# Antibody edits against the mycofactocin system protein MftB

The target is the mycofactocin system protein MftB from Devosia.

Target sequence: MTEIAPDTKFSSVDGIEVNRVPDGAMVYQNERERVHFLNPTALIVFELCGLNKTAGEIEAFIADAFGLDVAPTEAVKDCLASLLDEGLVVCAPSSAAP

Starting antibody, heavy-chain and light-chain variable domains, each numbered sequentially: VH: QVQLVQSGAEVKKPGSSVKVSCKASGGTFSNYFVSWVRQAPGQGLEWMGWIRPSSGKTNYAQKFQGRVIITADESSNTAYMELNSLKSEDTAVYYCAKHVPIGPDSPGDLPRETIGIWGQGTMVTVSS VL: DIVLTQTPLSLPVSLGDQASISCRSSQSHGPLDALTYVHWYLQKPGQSPKLLIYKTSNRFSGVPDRFSGSGSGTDFTLKISRVEAEDLGVYFCSQQGRNVRFTFGAGTKLELK

The predicted pose of the binder on its target:
């Protein structure tokens, strides 16, 4: 399992349908024919991945959006790991060409 | 039971500044935001900004950015709102309001808060 | 940013009537739509506003059960099942959006016919 560094960039996967519901979103994976529920925080993290944000940028955004003094780094990292495991997002390797 | 007590009414000249205080009595702000909201005579409510007293982090409505300064002094349980370069259209009642918890949207999600407990209001009149 | 449209602006009633107040929000598209909430406040004459309903339908502490809120998407409603004299005043809807920012509707004055 790849560790998530603050500068790790994320992208969303094609073929994902998002349908908002009162307490989050239902997310359909066309290729896997699976439905996921994302709570509001997970939905925000997922949408930021679609804007190609880094893990650090996502953490800072969450802290600001909720008005937190300290970013919830572990909760965001756990959320990103889950999204990766379900195939809803992907991450780019660190920079540095061979 | 927390009550918010604001400083008294003020009469100001155009171009001057005003600083309104808001003291928590019977408790503290409990690390929730303190918002400032104003109401011109016969008009609706206009959110100006908030502060988190513990850190001093602020967020201002775009309309007031550059003219409003919101501060807090945790040791005295007091928040302040300063509005600079006053104009006659700044004549209004200025409210402080403490946020209250409203819970997470779903189990395990981050908690939420909103404007809940209001001070009595401070009338600020700007006239020549 | 977000625009809230309240209808009606004035609502004349008789005591004991059911009252219904509408609030329509402009839609916001982006990562923070999941953190958008509609709240309701009552400002009685000469008083500060008071929180009535938070997150669409939850009554704040001490609010009588004749007040109810509902809605989804961009359309929200506050209902009073049986208007009492103490319910008269101006009702504001408020939208709490991204970064815990607030917008208020113009208000609906509930008044006797």
């Amino acid at each position: 399992m790849t560790e998530i560094a603050p500068d790790t960039k994320f992208s969303s996967v094609d073929g994902i349908e998002v349908n908002r519901v009162p307490d989050g979103a239902m997310v359909y994976q066309n290729e896997r024919e699976r439905v996921h529920f994302l709570n509001p925080t997970a939905l925000i993290v997922f949408e930021l991945c679609g804007l190609n944000k880094t893990a650090g940028e996502i953490e800072a955004f969450i802290a600001d959006a909720f008005g937190l003094d300290v970013a919830p780094t572990e909760a965001v990292k756990d959320c990103l790991a889950s999204l990766l495991d379900e195939g809803l997002v992907v991450c780019a390797p660190s920079s540095a060409a061979p | 039971q927390v009550q918010l007590v604001q400083s008294g009414a003020e009469v100001k000249k155009p171009g001057s500044s005003v600083k309104v205080s808001c003291k928590a009595s019977g408790g503290t702000f409990s690390n929730y935001f303190v918002s400032w909201v104003r109401q011109a005579p016969g008009q609706g409510l206009e959110w100006m900004g908030w502060i988190r007293p513990s850190s001093g982090k602020t967020n201002y409505a775009q309309k007031f950015q550059g003219r409003v300064i919101i501060t807090a002094d945790e040791s005295s349980n007091t928040a302040y709102m300063e509005l600079n370069s006053l104009k006659s259209e700044d004549t209004a009642v200025y409210y402080c309001a403490k946020h209250v918890p409203i819970g997470p949207d779903s189990p395990g999600d981050l908690p939420r808060e909103t404007i809940g407990i209001w001070g009595q209001g401070t009338m600020v009149t700007v006239s020549s | 940013d977000i625009v809230l449209t309240q209808t009606p602006l004035s609502l004349p009633v008789s005591l004991g009537d059911q009252a219904s107040i509408s609030c329509r929000s402009s839609q916001s598209h982006g990562p923070l739509d999941a953190l958008t909430y509609v709240h309701w406040y009552l400002q009685k004459p000469g008083q500060s506003p008071k929180l009535l309903i938070y997150k669409t339908s939850n009554r704040f502490s001490g609010v009588p059960d004749r007040f109810s809120g509902s809605g989804s998407g961009t359309d929200f409603t506050l209902k009073i099942s049986r208007v009492e004299a103490e319910d008269l005043g101006v009702y504001f809807c408020s939208q709490q959006g991204r970064n815990v920012r607030f917008t208020f509707g113009a208000g609906t004055k509930l008044e006797l016919k």

All structures and binding outcomes described here come from computation; none has been measured.

## 1. Heavy-chain K57G and D105P

This variant pairs K57G in CDR-H2 with D105P in CDR-H3, and it is predicted to be harmful. The starting design stays the current lead. There, heavy-chain K57 forms a salt bridge with target D64, while heavy-chain D105 rests against target P40. Glycine has no side chain to offer D64, so the lost charge pairing is a likely contributor. The variant's modelled placement is too uncertain to show what either new residue touches.

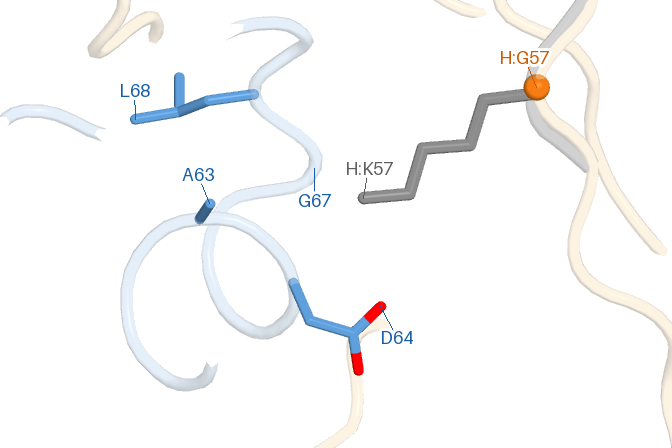
Close-up of heavy-chain K57G laid onto the earlier design's pose, with the old side chain gray, the new one orange and target residues A63, D64, G67 and L68 blue. These views use one predicted model apiece and draw its polar contacts as dashes; some don't hold up in repeat predictions, and the text doesn't count them.

## 2. Heavy-chain F33P and light-chain L32Y

Here F33P in CDR-H1 joins L32Y in CDR-L1. The modelled interaction gets weaker, and the current lead is unchanged. In that lead, heavy-chain F33 lies against target G67, and light-chain L32 sits among the greasy side chains of target I44 and F61. Tyrosine brings a polar hydroxyl to that greasy patch, which may suit it less well. No reliable contacts can be read for the variant, so the two effects cannot be separated.

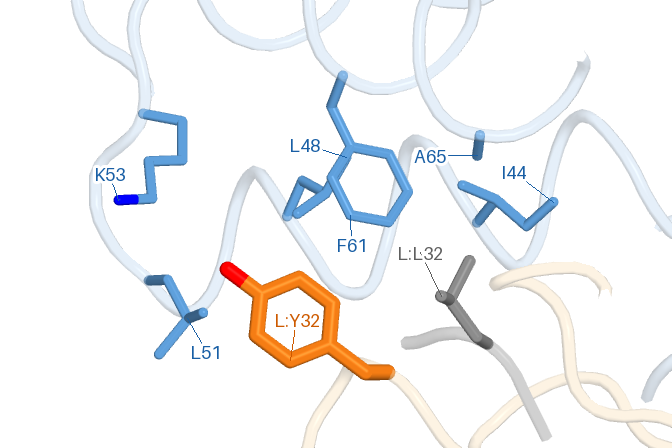
Close-up of light-chain L32Y with target residues I44, L48, L51, K53, F61 and A65.

## 3. Heavy-chain D109K and L110F

Both edits fall in CDR-H3: D109K and L110F. Together they are predicted to be damaging, so neither is kept. Heavy-chain D109 touches target N39 and hydrogen-bonds to target T41, and its neighbor L110 nestles against target T41, F66 and P72. Lysine reverses the charge at 109, which probably disturbs the polar contacts there. The model does not settle on a dependable arrangement, leaving the phenylalanine's part open.

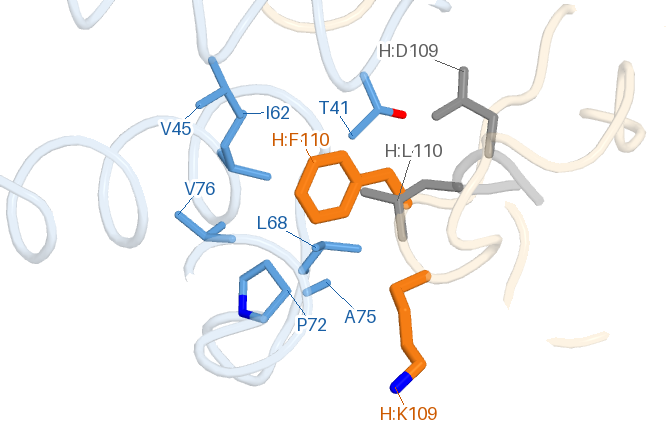
Close-up of heavy-chain L110F and D109K with target residues T41, V45, I62, L68, P72, A75 and V76.

## 4. Heavy-chain F33Y and D109I

This variant combines F33Y in CDR-H1 with D109I in CDR-H3, and is predicted to be harmful; the current lead stands. F33Y keeps an aromatic ring where the lead meets target G67 and adds a hydroxyl. D109I is the more drastic swap, because isoleucine's side chain cannot hydrogen-bond to target T41 as aspartate does. That loss may explain the decline, although the uncertain pose shows no contacts to confirm it.

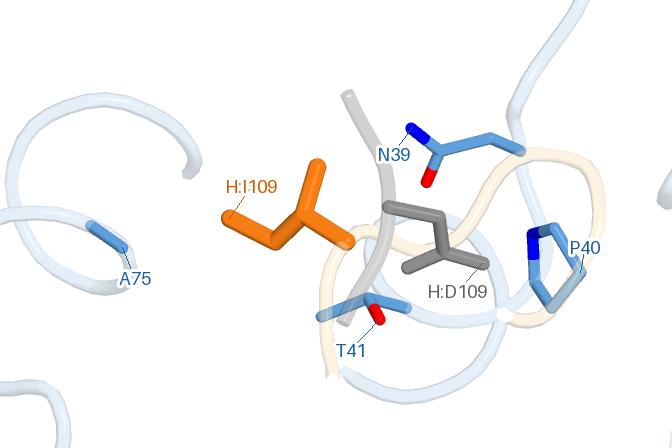
Close-up of heavy-chain D109I laid onto the earlier design's pose, with target residues N39, P40, T41 and A75.

## 5. Heavy-chain S55T and R112K

S55T in CDR-H2 is tried with R112K in CDR-H3. The pair is predicted to be damaging, and the starting residues remain. In the current lead, heavy-chain S55 hydrogen-bonds to target D69, and R112 lies against target F66. Both edits are conservative: threonine keeps the hydroxyl and lysine keeps the positive charge. Lysine lacks arginine's broad, flat end group, however, and may cover F66 less well. The variant's own contacts cannot be trusted enough to test this.

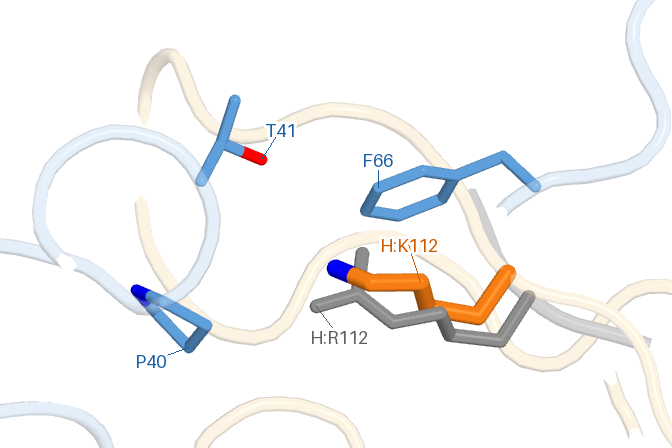
Close-up of heavy-chain R112K with target residues P40, T41 and F66.

## 6. Light-chain P31I and A34V

Two CDR-L1 edits, P31I and A34V, are made together. They are predicted to be strongly advantageous, and both are carried forward in a new current lead. Light-chain P31 touched only target E47; I31 keeps that contact and adds L48 and F61. Light-chain A34 met target P40, and V34 now reaches I44 as well. The larger aliphatic side chains likely bury more of this greasy helical surface. The gain comes despite light-chain V100 losing its contact with target F66, and the two edits' shares are unknown.

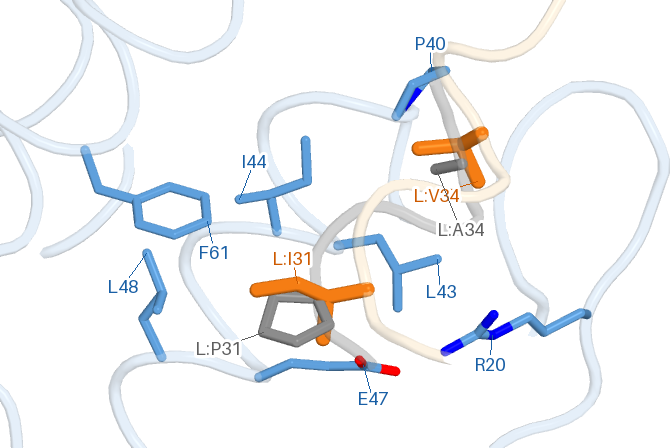
Close-up of light-chain P31I and A34V with target residues R20, P40, L43, I44, E47, L48 and F61.

## 7. Heavy-chain K57L and light-chain R98I

This variant carries K57L in CDR-H2 and R98I in CDR-L3. The modelled interaction gets much weaker, so the lead is retained. Its heavy-chain K57 side chain now hydrogen-bonds to the backbone of target L68; leucine makes only slight contact with G67, L68 and D69. Light-chain R98 touches target F61 and forms a salt bridge with D64, whereas I98 meets only A65. Isoleucine is shorter than arginine, which probably explains the lost reach to F61. Heavy-chain L110 also loses its contact with target T41.

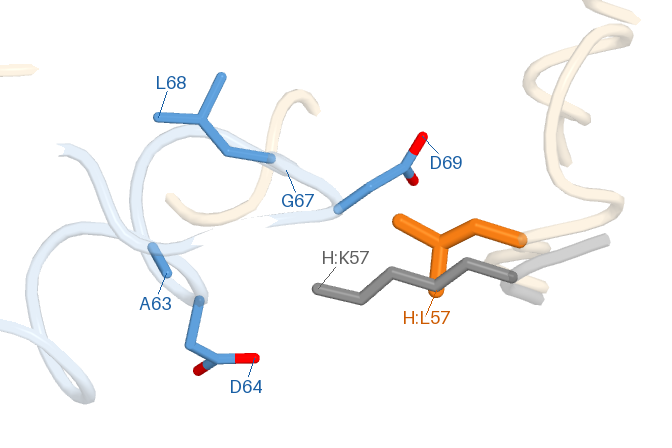
Close-up of heavy-chain K57L with target residues A63, D64, G67, L68 and D69.

## 8. Heavy-chain P111H and light-chain V100F

P111H in CDR-H3 is combined with V100F in CDR-L3, and is predicted to be severely damaging. Neither edit is kept. The current lead makes only light contact here: heavy-chain P111 grazes target F66, and light-chain V100 grazes A65 and F66. Both replacements are larger, so crowding is a plausible cause. With no dependable pose for the variant, that remains a guess.

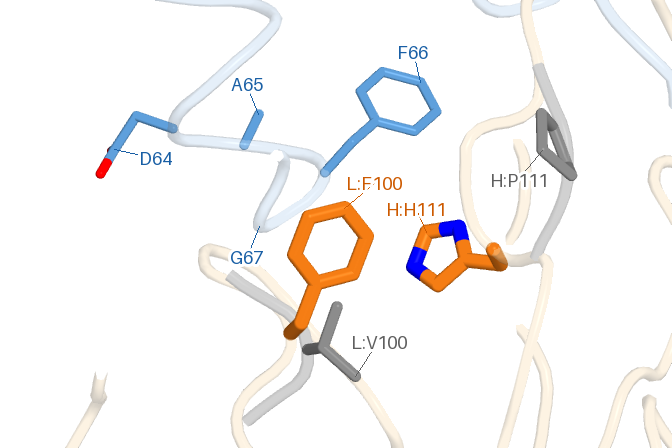
Close-up of light-chain V100F and heavy-chain P111H laid onto the earlier design's pose, with target residues D64, A65, F66 and G67.

## 9. Heavy-chain R52A and G108P

R52A in CDR-H2 comes with G108P in CDR-H3. This variant is predicted to be very harmful, and the lead does not change. Heavy-chain R52 has a demanding role, hydrogen-bonding to the backbone of target G67 and forming a salt bridge with target D69. Alanine can do neither, a likely reason for much of the loss. Heavy-chain G108 only grazes target N39, but proline's rigidity could also matter, and the unsettled model cannot divide the blame.

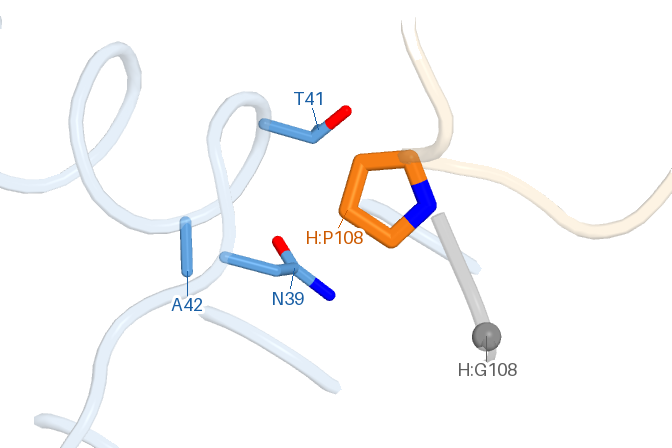
Close-up of heavy-chain G108P laid onto the earlier design's pose, with target residues N39, T41 and A42.

## 10. Heavy-chain R52E and light-chain V34I

The next variant has R52E in CDR-H2 and V34I in CDR-L1. Its modelled interaction is much weaker, and the current lead holds. At heavy-chain 52, glutamate puts a negative charge where arginine had paired with negative target D69, so repulsion is the likeliest problem. Light-chain V34 already touches target P40 and I44; isoleucine adds a little bulk, but its effect cannot be read from this uncertain pose.

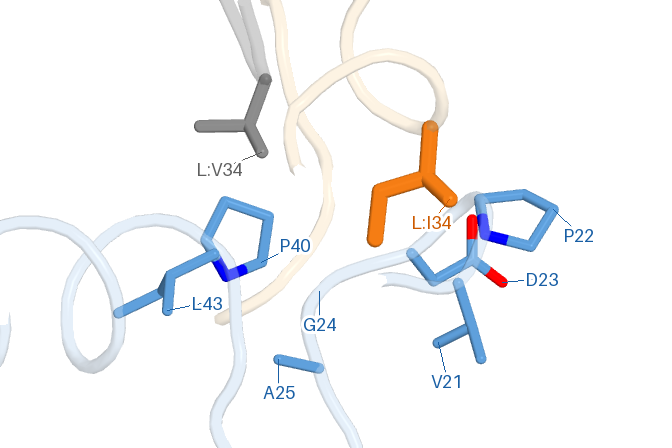
Close-up of light-chain V34I laid onto the earlier design's pose, with target residues V21, P22, D23, G24, A25, P40 and L43.

## 11. Heavy-chain S55G and light-chain D33Q

S55G in CDR-H2 and D33Q in CDR-L1 are predicted to be harmful together, so both are dropped. Heavy-chain G55 still hydrogen-bonds to target D69 through its backbone, but loses the serine side chain's contact. Light-chain D33 forms a salt bridge with target R20; Q33 makes no steady target contact. Glutamine is neutral, so the missing charge pairing is a reasonable explanation. New contacts from light-chain V34 to target L43 and V100 to F66 do not make up the difference.

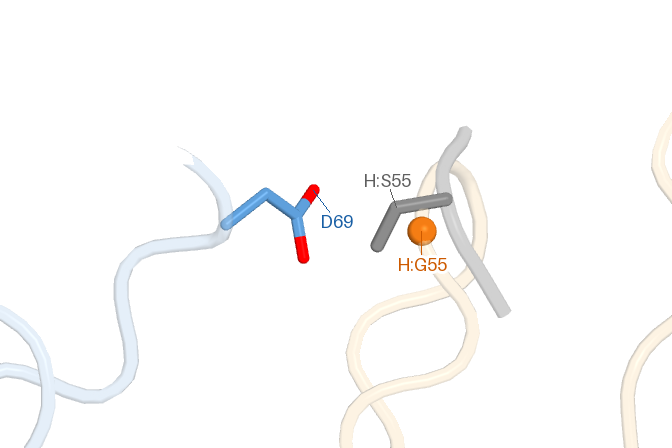
Close-up of heavy-chain S55G with target residue D69.

## 12. Light-chain Y37D and R98M

This variant joins Y37D in CDR-L1 to R98M in CDR-L3. It is predicted to be helpful, and both edits enter the new current lead. Light-chain position 37 makes no steady target contact before or after, so its contribution is unclear. At light-chain 98, methionine gives up arginine's salt bridge with target D64 but keeps F61 and gains A65. Its flexible, greasy side chain probably suits those two neighbors. Backbone hydrogen bonds from heavy-chain P107 to target N39 and from L110 to T41 also appear, while heavy-chain S54 loses its hydrogen bond to D69.

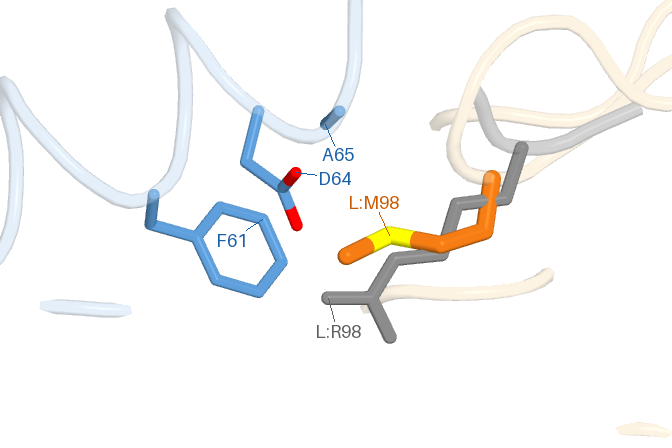
Close-up of light-chain R98M with target residues F61, D64 and A65.

## 13. Light-chain M98Y and V100P

Both edits are in CDR-L3: M98Y and V100P. The modelled interaction gets stronger, and the pair is carried forward. Light-chain Y98 keeps methionine's contacts with target F61 and A65, and adds both contact and a hydrogen bond to D64. Tyrosine's mix of aromatic ring and hydroxyl likely suits this half-greasy, half-charged spot. Light-chain P100 still touches target F66, as V100 did, so its share is uncertain. Heavy-chain R52 also regains its salt bridge with target D69.

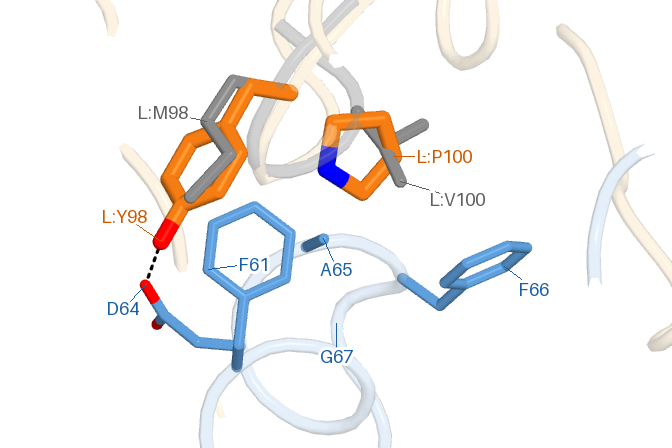
Close-up of light-chain M98Y and V100P with target residues F61, D64, A65, F66 and G67.

## 14. Heavy-chain W50Y and light-chain L35F

W50Y in CDR-H2 is paired with L35F in CDR-L1. The result is predicted to be strongly damaging, and the lead is kept. Heavy-chain W50 lies against target G67, but Y50 has no steady target contact, probably because its side chain is smaller. Light-chain F35 touches the same residues as L35: target I44, F61, A65 and F66. Light-chain R101 gains a salt bridge with target D64, while neighboring Y98 and N99 each lose a contact there.

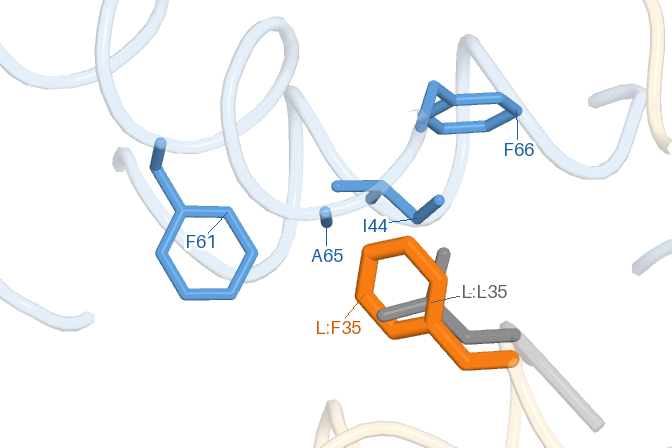
Close-up of light-chain L35F with target residues I44, F61, A65 and F66.

## 15. Heavy-chain D109N and light-chain L35F

L35F returns in CDR-L1, now with D109N in CDR-H3. Again the variant is predicted to be very harmful, and neither edit is adopted. Heavy-chain N109 keeps its hydrogen bonds to target T41 but loses contact with P40. Light-chain F35 retains only I44 of the four target residues that L35 touches. The bulkier ring may fit poorly in the space leucine fills.

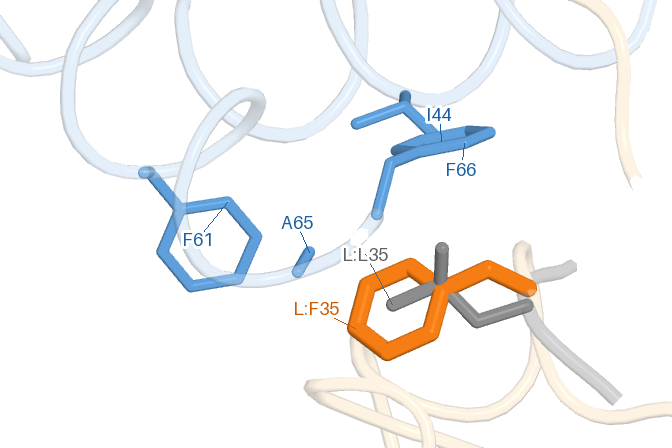
Close-up of light-chain L35F in this variant, with target residues I44, F61, A65 and F66.

## 16. Heavy-chain D105E and L110F

Two CDR-H3 edits, D105E and L110F, make a variant predicted to be severely damaging; the lead survives. Heavy-chain F110 actually gains contacts with target I62 and L68. Heavy-chain E105, however, presses against target D23, which carries the same negative charge, so repulsion may contribute. Elsewhere, heavy-chain W50 loses target G67, and R52 loses its salt bridge with D69. More local contact does not rescue the prediction.

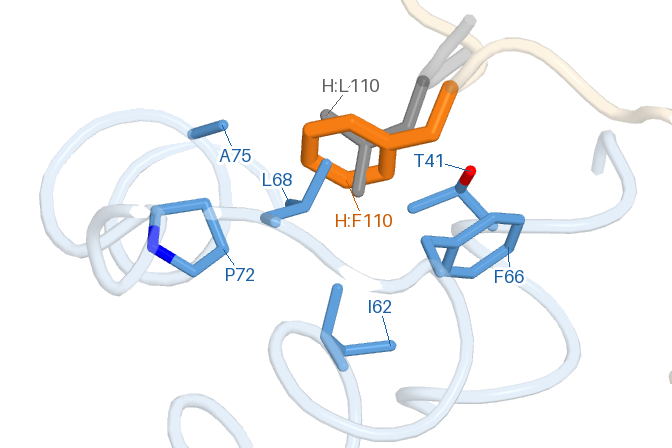
Close-up of heavy-chain L110F with target residues T41, I62, F66, L68, P72 and A75.

## 17. Heavy-chain F33Y and D109Q

F33Y in CDR-H1 is now joined by D109Q in CDR-H3. The variant is predicted to be harmful, and the lead stays put. Heavy-chain Y33 gains a hydrogen bond to the backbone of target G67, but R52 loses its own bond to that same residue, so there is little net gain. Heavy-chain Q109 preserves every listed contact with target N39, P40 and T41. The contacts alone do not fully explain the decline.

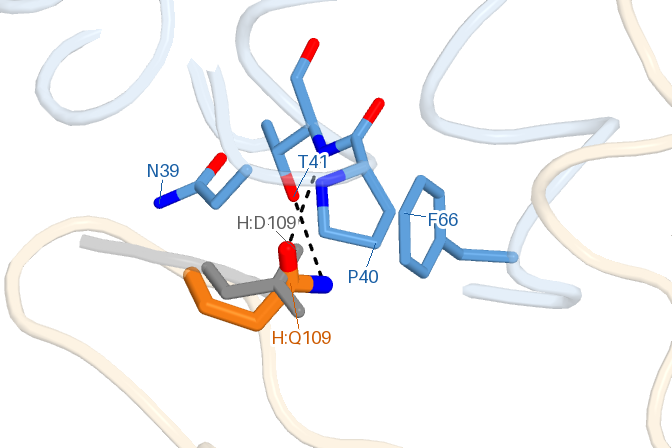
Close-up of heavy-chain D109Q with target residues N39, P40, T41 and F66.

## 18. Heavy-chain S106Q and light-chain Y98W

S106Q in CDR-H3 accompanies Y98W in CDR-L3. The modelled interaction becomes much weaker, and both edits are rejected. Heavy-chain Q106 gains contact with target F37, where S106 had only grazed N39. Light-chain W98 still covers target F61 and A65, but loses tyrosine's contact and hydrogen bond with D64, a likely cost. Heavy-chain W50 and R52 also lose their respective contacts with target G67 and D69.

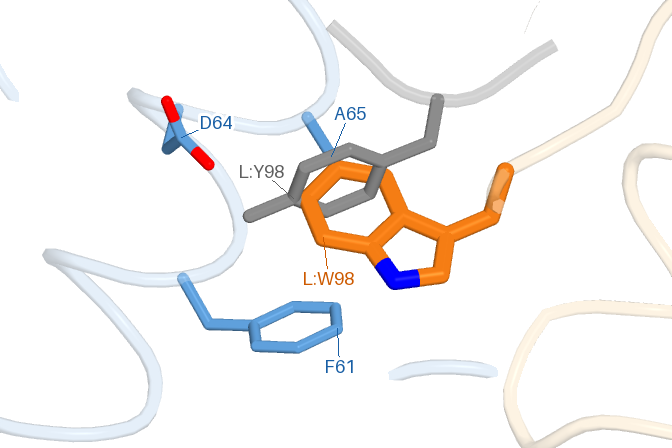
Close-up of light-chain Y98W with target residues F61, D64 and A65.

## The final design

The overall best is the lead established by M98Y and V100P. Relative to the start, it carries light-chain P31I, A34V, Y37D, R98Y and V100P, and its predicted binding is far stronger. The heavy chain is unchanged.

Final design: VH: QVQLVQSGAEVKKPGSSVKVSCKASGGTFSNYFVSWVRQAPGQGLEWMGWIRPSSGKTNYAQKFQGRVIITADESSNTAYMELNSLKSEDTAVYYCAKHVPIGPDSPGDLPRETIGIWGQGTMVTVSS VL: DIVLTQTPLSLPVSLGDQASISCRSSQSHGILDVLTDVHWYLQKPGQSPKLLIYKTSNRFSGVPDRFSGSGSGTDFTLKISRVEAEDLGVYFCSQQGYNPRFTFGAGTKLELK

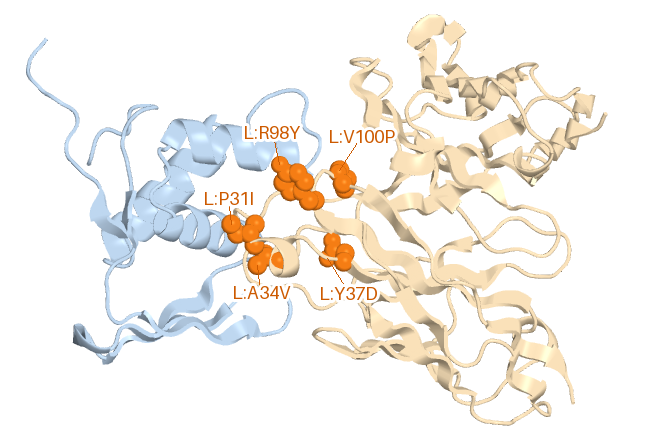
The whole final complex, with the target pale blue, the binder pale orange and the side chains that differ from the start shown as orange spheres.

## What this target wants from a binder

The predictions favor a greasy light-chain surface against the target's helices. At light-chain 31 and 34, isoleucine and valine outperform proline and alanine as a pair. Leucine is favored at light-chain 35, since phenylalanine fares badly in both variants that carry it, though each has a second edit. At light-chain 98, the best choice is tyrosine, which covers F61 and A65 while hydrogen-bonding to D64.

Charge matters at the edges. Heavy-chain R52 should stay positive to pair with target D69, and light-chain D33 should stay negative to face target R20. Heavy-chain K57 also looks worth keeping. Near target D23, extra negative charge is best avoided.

In the heavy chain, the predictions favor keeping F33 and W50 against G67, S55 beside D69, and D109 and L110 around T41. Every replacement tried at these positions accompanies a weaker prediction, even when contacts survive, but always alongside another edit. Single-edit variants would be needed to say how much each residue matters.